Designing a nanobody against a carrier domain

The target is a small protein annotated as containing a carrier domain. The site considered here combines helical surface with neighbouring loops, and mixes hydrophobic side chains with polar and charged ones.

The target sequence is MILKEQLISVIYQAIDEVNAVLPPDQQLEKSIHTVLFGESGKLDSLGLVNMIVTTEQKIEENFGIAITLADEKAMSQRNSPFRTVESLAEYIPQLITERQHA

The binder is a nanobody of 121 residues, and it starts as EVQLVESGGGLVQPGGSLRLSCAASGRTPRNYDTGWFRQAPGKGRELVASIIYKISLPYYPDSVEGRFTISRDNAKRMVYLQMNSLRAEDTAVYYCAAAKRYRVLQPRVYWGQGTQVTVSS

The two are predicted to dock like this:
């Protein structure tokens, strides 16, 4: 719970950086329900990639953990973990745990 | 499938210029968005230039604005990054990326292998 809340905060930091280069009507809301990818999302394909690599950067800055989220395997999943802020925040701890036990 | 190959990296002095090229091959949809990312030692990847197929509006972060220019030649399936007034902090591996413009199911991103740019006196 505390880890998820910290990840949400980190994702919001990434949103701030992405928003800096978007028109106001295309900017992302800071909400766990914000759609990052999908029919109702505001980001184009490269915008999503930028959001994800920015999130990787913020995770490393805040936790000292290097992870790769923007790869073809992770991004091609049928139930994409990148659909919303919440799904991304739930996915990241699972990925970190998998790498620590590998 | 899309294959991306970067070229044009090398060693250059501060204040110098380099032009990076990204060649796309394979099944190349017309509506790919393209961009350049870089990864400095010990850091994550960061976007340094993008061009959106639909809008044709280039984006540059503050760190490179005014110095870097992205361009696209769709007939040759090439994307270029002109880098001027290079600084030591521009030292990084530069990656070309292409993202499939997508409606419904899955984003697709393709990365090149990268080209090293080293700015050193």
């Amino acid at each position: 719970m505390i880890l998820k809340e910290q990840l949400i905060s980190v994702i919001y930091q990434a949103i701030d950086e992405v928003n800096a280069v978007l028109p106001p009507d295309q900017q992302l809301e800071k909400s766990i329900h914000t759609v990052l990818f999908g029919e109702s999302g505001k980001l184009d394909s490269l915008g999503l990639v930028n959001m994800i690599v920015t999130t990787e950067q913020k995770i490393e800055e805040n936790f000292g953990i290097a992870i790769t989220l923007a790869d073809e395997k992770a991004m091609s999943q049928r139930n994409s973990p990148f659909r919303t802020v919440e799904s991304l925040a739930e996915y990241i701890p699972q990925l970190i745990t998998e790498r620590q036990h590998a | 499938e899309v294959q991306l190959v970067e070229s044009g990296g090398g060693l250059v002095q501060p204040g110098g210029s380099l032009r990076l090229s990204c060649a796309a091959s394979g099944r190349t949809p017309r509506n790919y968005d393209t961009g350049w990312f870089r990864q400095a030692p010990g850091k994550g990847r960061e976007l340094v230039a993008s061009i959106i197929y639909k809008i044709s509006l280039p984006y540059y972060p503050d760190s490179v604005e005014g110095r870097f220019t992205i361009s696209r030649d769709n007939a040759k399936r090439m994307v270029y990054l002109q880098m001027n007034s290079l600084r030591a902090e521009d030292t990084a591996v530069y990656y070309c990326a292409a993202a499939k413009r997508y409606r419904v199911l899955q984003p697709r991103v393709y990365w090149g292998q990268g080209t090293q740019v080293t700015v050193s006196s």

Residues are numbered sequentially along each chain, with no antibody numbering scheme. All structures and binding outcomes here come from computation, and none has been measured. Each mutant is made from the best design so far, called the parent, and compared with it. The first parent is the starting design, which the model cannot place on the target with confidence.

Do S50V in the binder's CDR2 and A99S in its CDR3 tend to improve or spoil predicted binding? They tend to spoil it. One swaps a hydroxyl for a methyl group and the other adds a hydroxyl. Neither parent nor mutant has a reliable pose, so contacts cannot explain the loss, and both mutations are dropped.

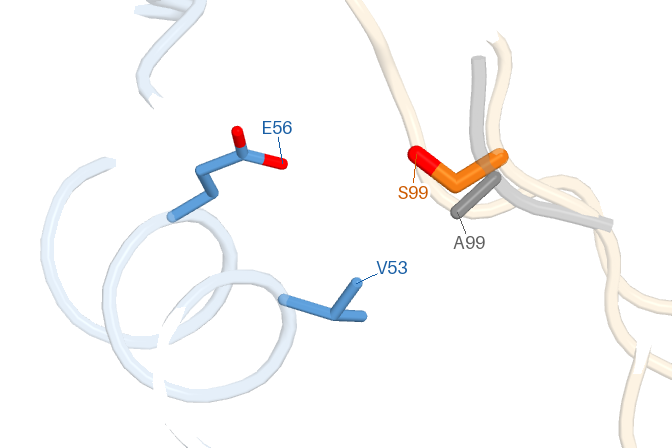
A99S near target V53 and E56, with the old binder laid onto the new pose and, as in all close-ups, the old side chain gray, the new one orange and target residues blue. Dashes in these pictures mark polar contacts in a single prediction; only those that persist from model to model count as bonds in the text.

After D33T in CDR1, is the binder predicted to attach better than before? No, it attaches less well. With no trustworthy pose there is no partner to point to, but this is a lone mutation, so the model evidently prefers the negatively charged aspartate to a neutral, branched threonine.

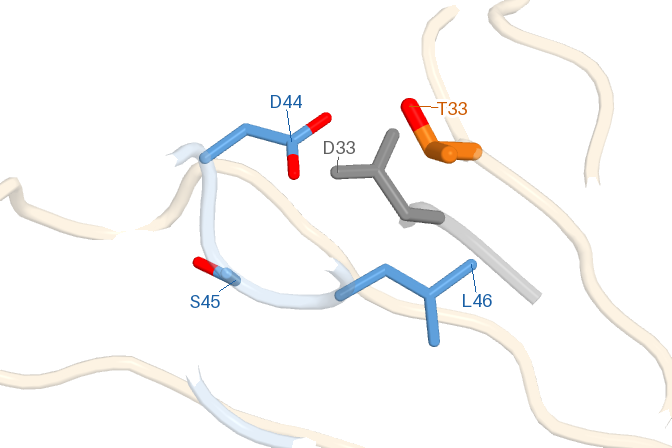
D33T with target D44, S45 and L46.

Is modelled complex formation favoured or disfavoured by A99T, R101Y and P107R, all in CDR3? Disfavoured. The set enlarges a small residue, exchanges a positive charge for an aromatic ring and puts a charge in place of proline. Placement remains uncertain, and no one mutation can be blamed.

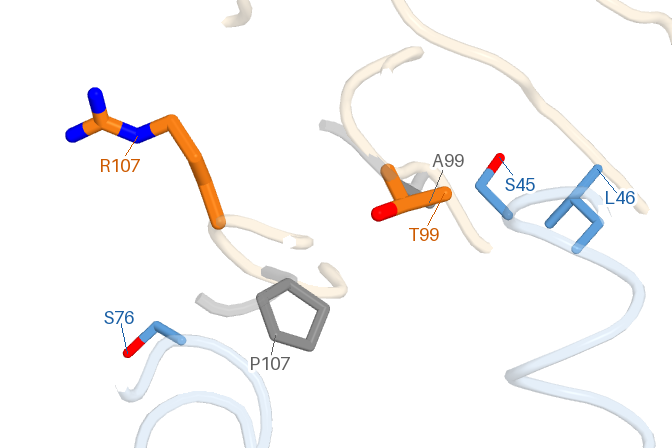
P107R and A99T with target S45, L46 and S76, the old binder laid onto the new pose.

Do T34S in CDR1, with A99G and V109S in CDR3, make this a weaker binder in the prediction? Yes, weaker. Each trims a side chain and removes some nonpolar surface, though without a settled pose it is unclear whether that is the cause.

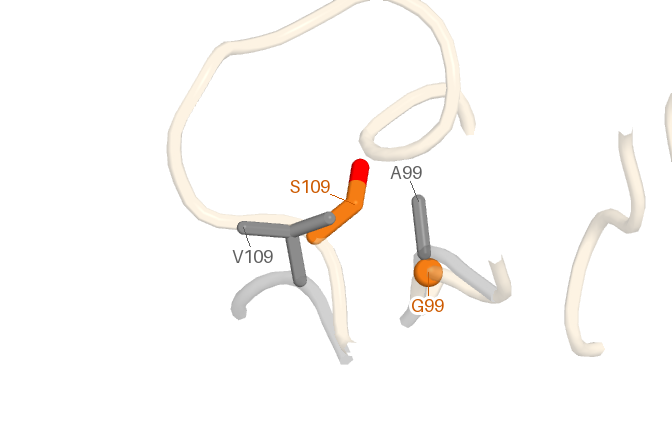
V109S and A99G, the old binder laid onto the new pose, with no target residue close enough to be drawn.

Is the binder expected to bind better with D33T and the CDR2 mutation Y59L together? No, worse. There is still no dependable pose. D33T is already unfavourable alone, so this says little about trading the tyrosine ring for leucine.

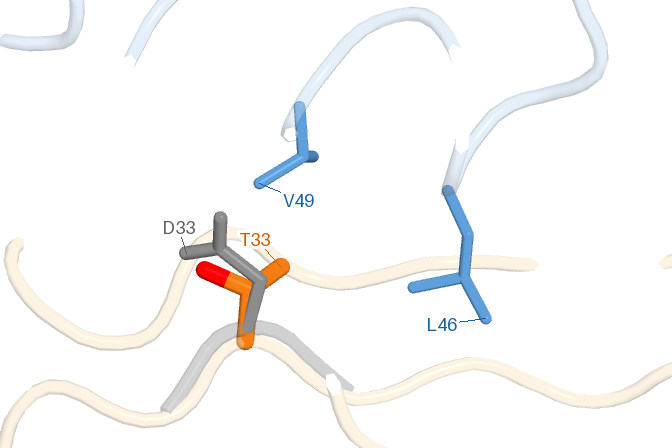
D33T with target L46 and V49, the old binder laid onto the new pose.

Would T34M, Y59F and A99N, one in each CDR, tend to improve or spoil computed binding? They tend to spoil it, and the model again finds no convincing placement. Serine, threonine, glycine and asparagine at binder position 99 have now all appeared in poorer mutants, but always alongside other mutations.

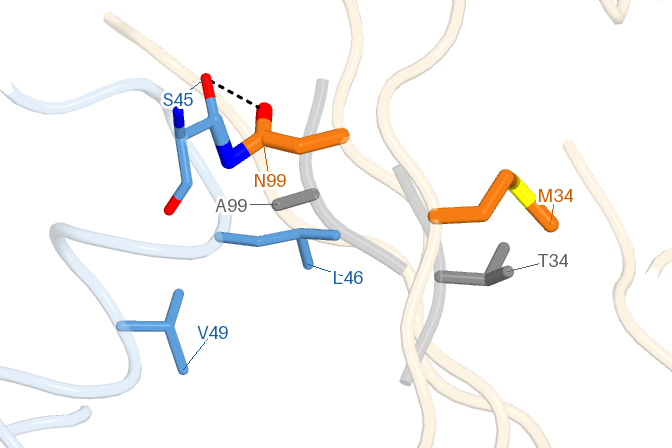
A99N and T34M with target S45, L46 and V49.

After D33Y in CDR1, with V104I and P107S in CDR3, does the modelled binder attach better? No, less well. A large ring replaces the aspartate, a valine grows slightly and the proline gives way to a small polar residue. There are no reliable contacts to explain the result.

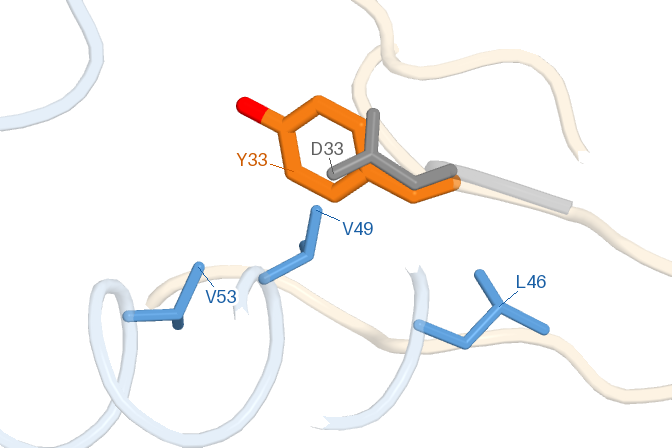
D33Y with target L46, V49 and V53, the old binder laid onto the new pose.

Is complex formation predicted to be favoured or disfavoured by G35V in CDR1 and V109I in CDR3? Disfavoured. Replacing glycine with a branched residue can strain a backbone or crowd its neighbours, but the pose is unresolved and the two mutations cannot be separated.

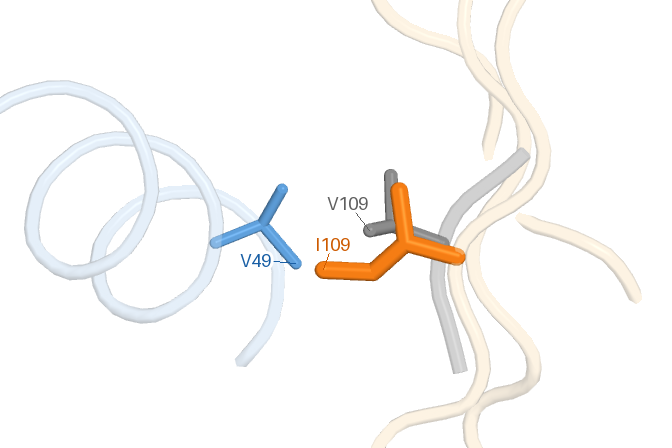
V109I with target V49, the old binder laid onto the new pose.

Do Y102L, L105I and Q106L in CDR3 make this a weaker binder in the model? No, predicted binding is about unchanged. Putting these aliphatic side chains on the loop does not settle the binder on the target, and the parent stays.

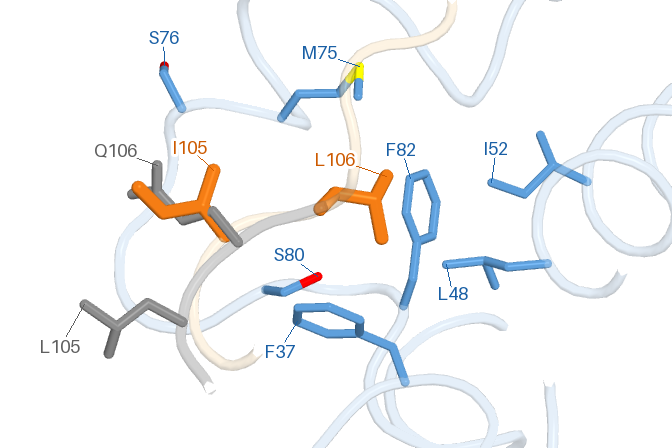
Q106L and L105I with target residues including F37, L48, M75 and S76.

Is the binder predicted to bind better with D33K and G35V in CDR1 and Y59M in CDR2? No, worse, and its position is still uncertain. D33K reverses a charge. Every mutant so far that replaces binder D33 has fared worse, although only threonine has been tested alone.

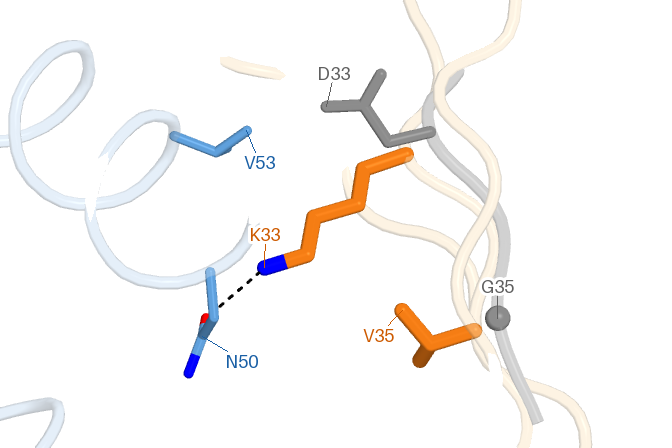
D33K and G35V with target N50 and V53, the old binder laid onto the new pose.

Do K100A and P107L in CDR3 tend to improve or spoil predicted binding? They tend to improve it, and a confident pose appears. Binder L107 packs against target S45, L48 and M75, while binder A100 only grazes target S45.

Leucine plausibly suits this largely nonpolar spot in a way that the arginine and serine of earlier mutants would not. Removing proline also frees a backbone NH for hydrogen bonding. Losing the long, charged lysine may matter too, so the credit belongs to the pair. This mutant becomes the parent.

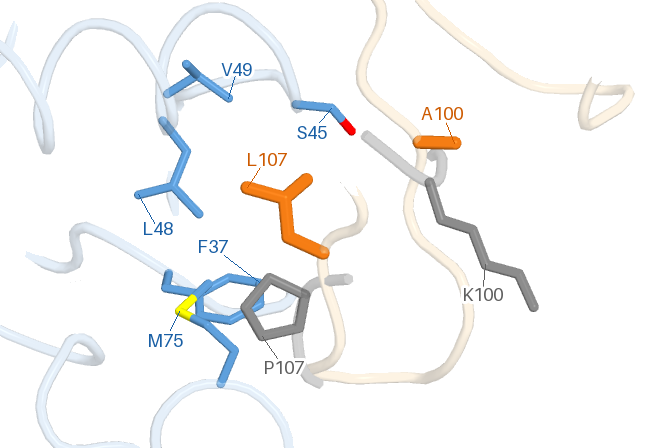
P107L and K100A with target F37, S45, L48, V49 and M75.

After V109L in CDR3, is the binder expected to attach better than before? Yes, it attaches better. The valine rests only on target V49, whereas leucine keeps that contact and reaches target A70, D71 and M75. The likely reason is that the longer side chain fills more of a mostly hydrophobic patch. The earlier isoleucine is no fair comparison, since it came with G35V in a binder without a settled pose.

Elsewhere, binder F37 in the framework now packs on target V49, and binder Y59 hydrogen bonds to the backbone of target V21. Binder L107 loses target L48, and binder R103 comes close to the like charge of target R78. V109L is carried forward.

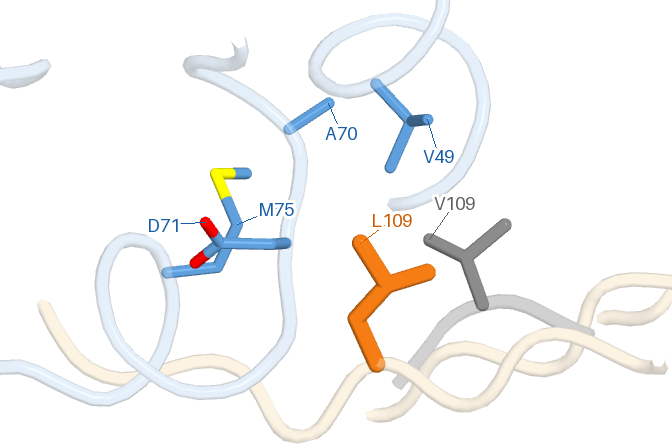
V109L with target V49, A70, D71 and M75.

Is modelled complex formation favoured or disfavoured by R101H, V104E and L105Y in CDR3? Favoured, by a large margin. The leucine at 105 packs on target F37 and R83. Tyrosine keeps both, adds target G38 and hydrogen bonds to R83, as suits a ring with a polar tip.

The other two mutations look unhelpful locally. Binder R101 packs on target F37 and hydrogen bonds to the backbone of target L43, while histidine only brushes target F37 and S45. Binder V104 lies against target G38, while glutamate sits near the negative charge of target E39. Elsewhere, binder D33 gains a hydrogen bond to target S45, binder Y110 packs on target E72, and binder Y59 stops packing on target V21. The gain may therefore reflect a resettling of the interface as well as the tyrosine. All three mutations enter the new parent.

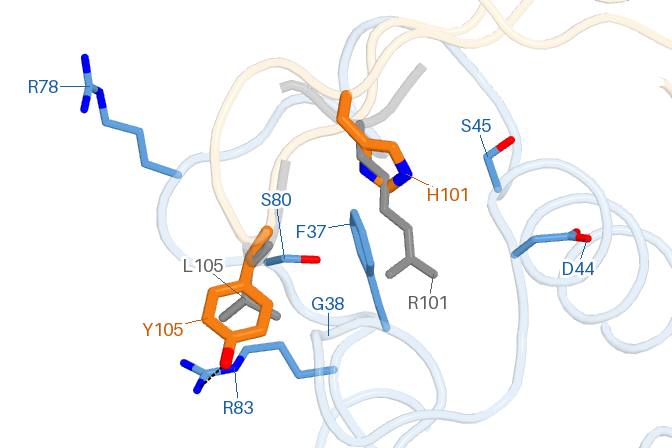
L105Y and R101H with target residues including F37, G38, S45 and R83.

Do Y105Q and Q106N in CDR3 make this a weaker binder in the prediction? Yes, weaker. Glutamine at 105 gives up the tyrosine's packing and its hydrogen bond to target R83, and only skims target F37 and E39. In the parent, binder Q106 hydrogen bonds to the backbone of target S76 and lies along target S76, Q77 and R78. Asparagine has the same amide but is one carbon shorter, and makes only faint contact with target M75 and S76. It probably lacks the reach, though either mutation could cause the loss. The parent stays.

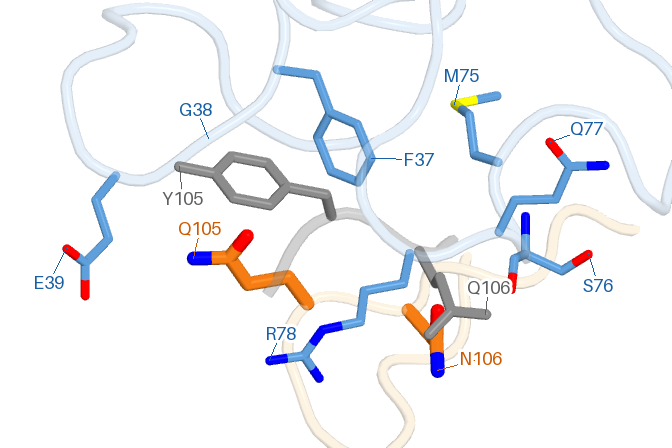
Y105Q and Q106N with target residues including F37, E39, S76, Q77 and R78.

Is the binder predicted to bind better with R103K and Q106K in CDR3? No, far worse. Lysine at 103 no longer sits by target R78, but finds no steady contact in return. Lysine at 106 loses the glutamine's hydrogen bond and packing, leaving glancing contact with target F37, M75 and S76. It has length but no amide, and a positive charge may be unwelcome so near target R78.

The disturbance spreads. Binder D33 trades its hydrogen bond to target S45 for a place near the like-charged target D44. Binder L47 loses its backbone hydrogen bond to target N50, and binder Y105 stops packing on target F37. New packing of binder Y59 on target V21 and binder A99 on target S45 does not appear to compensate, and both mutations are discarded.

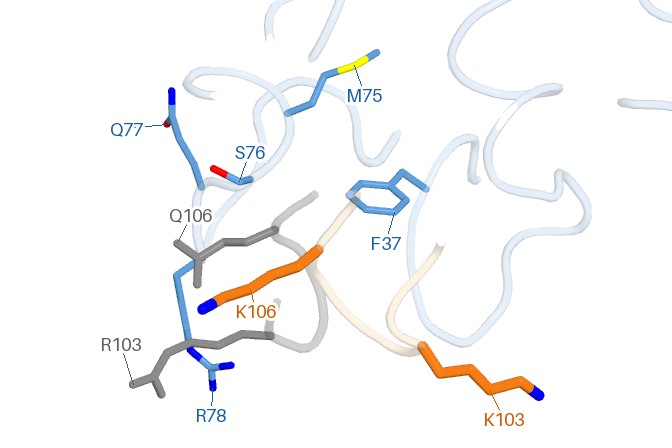
Q106K and R103K with target F37, M75, S76, Q77 and R78.

Does Y110R in CDR3 tend to improve or spoil computed binding? It tends to spoil it. Arginine packs on target E72 as the tyrosine does and even adds a salt bridge to it, but neighbouring binder L109 loses its packing on target M75. An exposed salt bridge often earns little because water competes for both charges, and the ring may be better at holding this stretch of loop in place. The parent keeps its tyrosine.

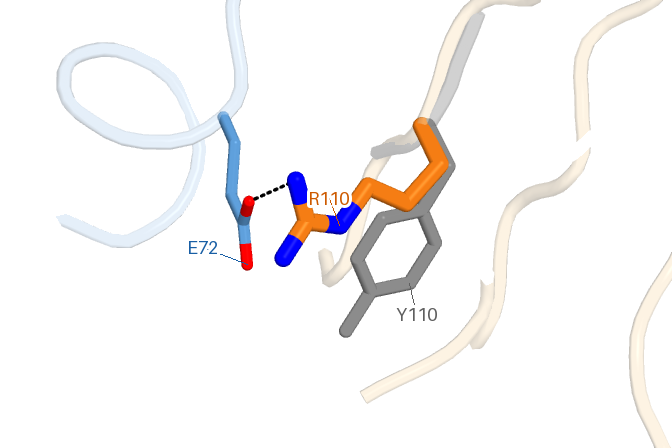
Y110R with target E72.

After I52A and Y59F in CDR2 and L109F in CDR3, is the binder expected to attach better? No, much less well. Binder I52 packs on target D44 and L46, and alanine keeps no lasting contact. Phenylalanine at 59 cannot make the tyrosine's hydrogen bond to the backbone of target V21, and packs on target V21, L22 and P23 instead. Phenylalanine at 109 meets target V49, A70 and M75, just as leucine does, so its bulk brings no new partner.

Binder D33 again leaves target S45 and approaches target D44. Binder R45 loses its salt bridge with target E56, and binder S50 loses target L46, although binder A99 gains packing on target S45 and L46. A gap left by the isoleucine or crowding by the ring at 109 could each shift the interface, and this mutant cannot tell them apart. None of the three is kept.

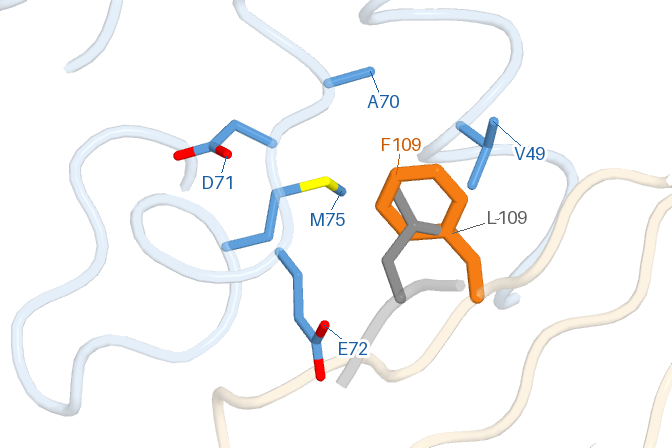
L109F with target V49, A70, D71, E72 and M75.

Is predicted complex formation favoured or disfavoured by Y59F in CDR2 with Y105D and Y110F in CDR3? Favoured. Binder F110 still packs on target E72, which suggests that the ring matters more than the hydroxyl. Binder F59 loses the backbone hydrogen bond and only lightly touches target V21. Binder D105 gives up the tyrosine's packing and its hydrogen bond to target R83, and just grazes target F37, Q77, N79 and S80. Meanwhile, binder H101 now packs on target F37.

These contacts do not readily explain the gain. Aspartate might suit the positive charge of target R78 and R83, but no salt bridge is seen. The result does show that tyrosine at 105 is dispensable, which turns suspicion toward Q106N in the earlier Y105Q and Q106N mutant. All three mutations are kept.

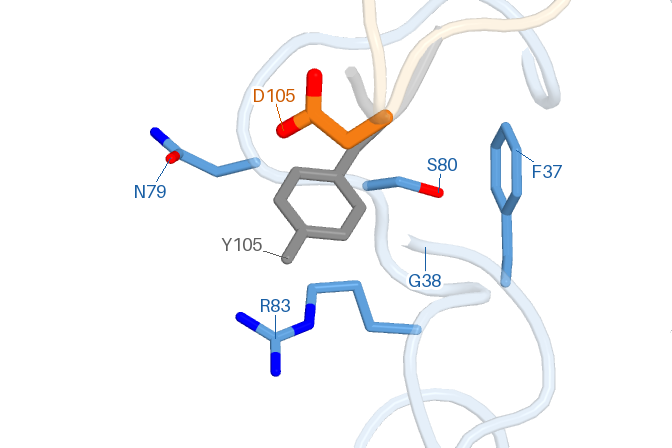
Y105D with target F37, G38, N79, S80 and R83.

This last mutant is the best design overall, with a confident modelled interface and far better predicted binding than the start. It carries Y59F, K100A, R101H, V104E, L105D, P107L, V109L and Y110F.

Its sequence is EVQLVESGGGLVQPGGSLRLSCAASGRTPRNYDTGWFRQAPGKGRELVASIIYKISLPFYPDSVEGRFTISRDNAKRMVYLQMNSLRAEDTAVYYCAAAAHYREDQLRLFWGQGTQVTVSS

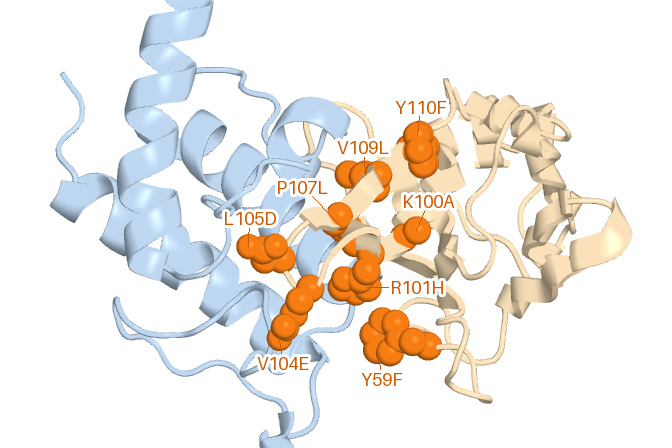
The whole final complex, with the target pale blue, the binder pale orange and the side chains that differ from the start as orange spheres.

What the predictions favour against this target is hydrophobic packing bordered by well-placed polar contacts. Leucines suit binder positions 107 and 109: the first lies on target F37 and M75 and makes backbone hydrogen bonds with M75 and S76, and the second covers target V49, A70, D71 and M75. Binder framework residues F37, L47 and W111, with S50 and I52 in CDR2, together cover the helical face around target L46, V49, N50 and V53. These remain as in the starting design, as do binder R45 and R108, which form salt bridges with target E56 and E72 respectively.

The predictions also favour aspartate at binder 33, hydrogen bonded to target S45, glutamine at 106, reaching the backbone of target S76, and an aromatic ring at 110 against target E72. Binder positions 59 and 105 appear more tolerant, and the like charges of binder R103 near target R78 and binder E104 near target E39 are accommodated. The changes to avoid are replacing binder D33 and exchanging the ring at 110 for arginine, each unfavourable on its own. On the weaker evidence of combined mutations, the predictions also argue against shortening or charging binder Q106, shrinking I52 and enlarging L109.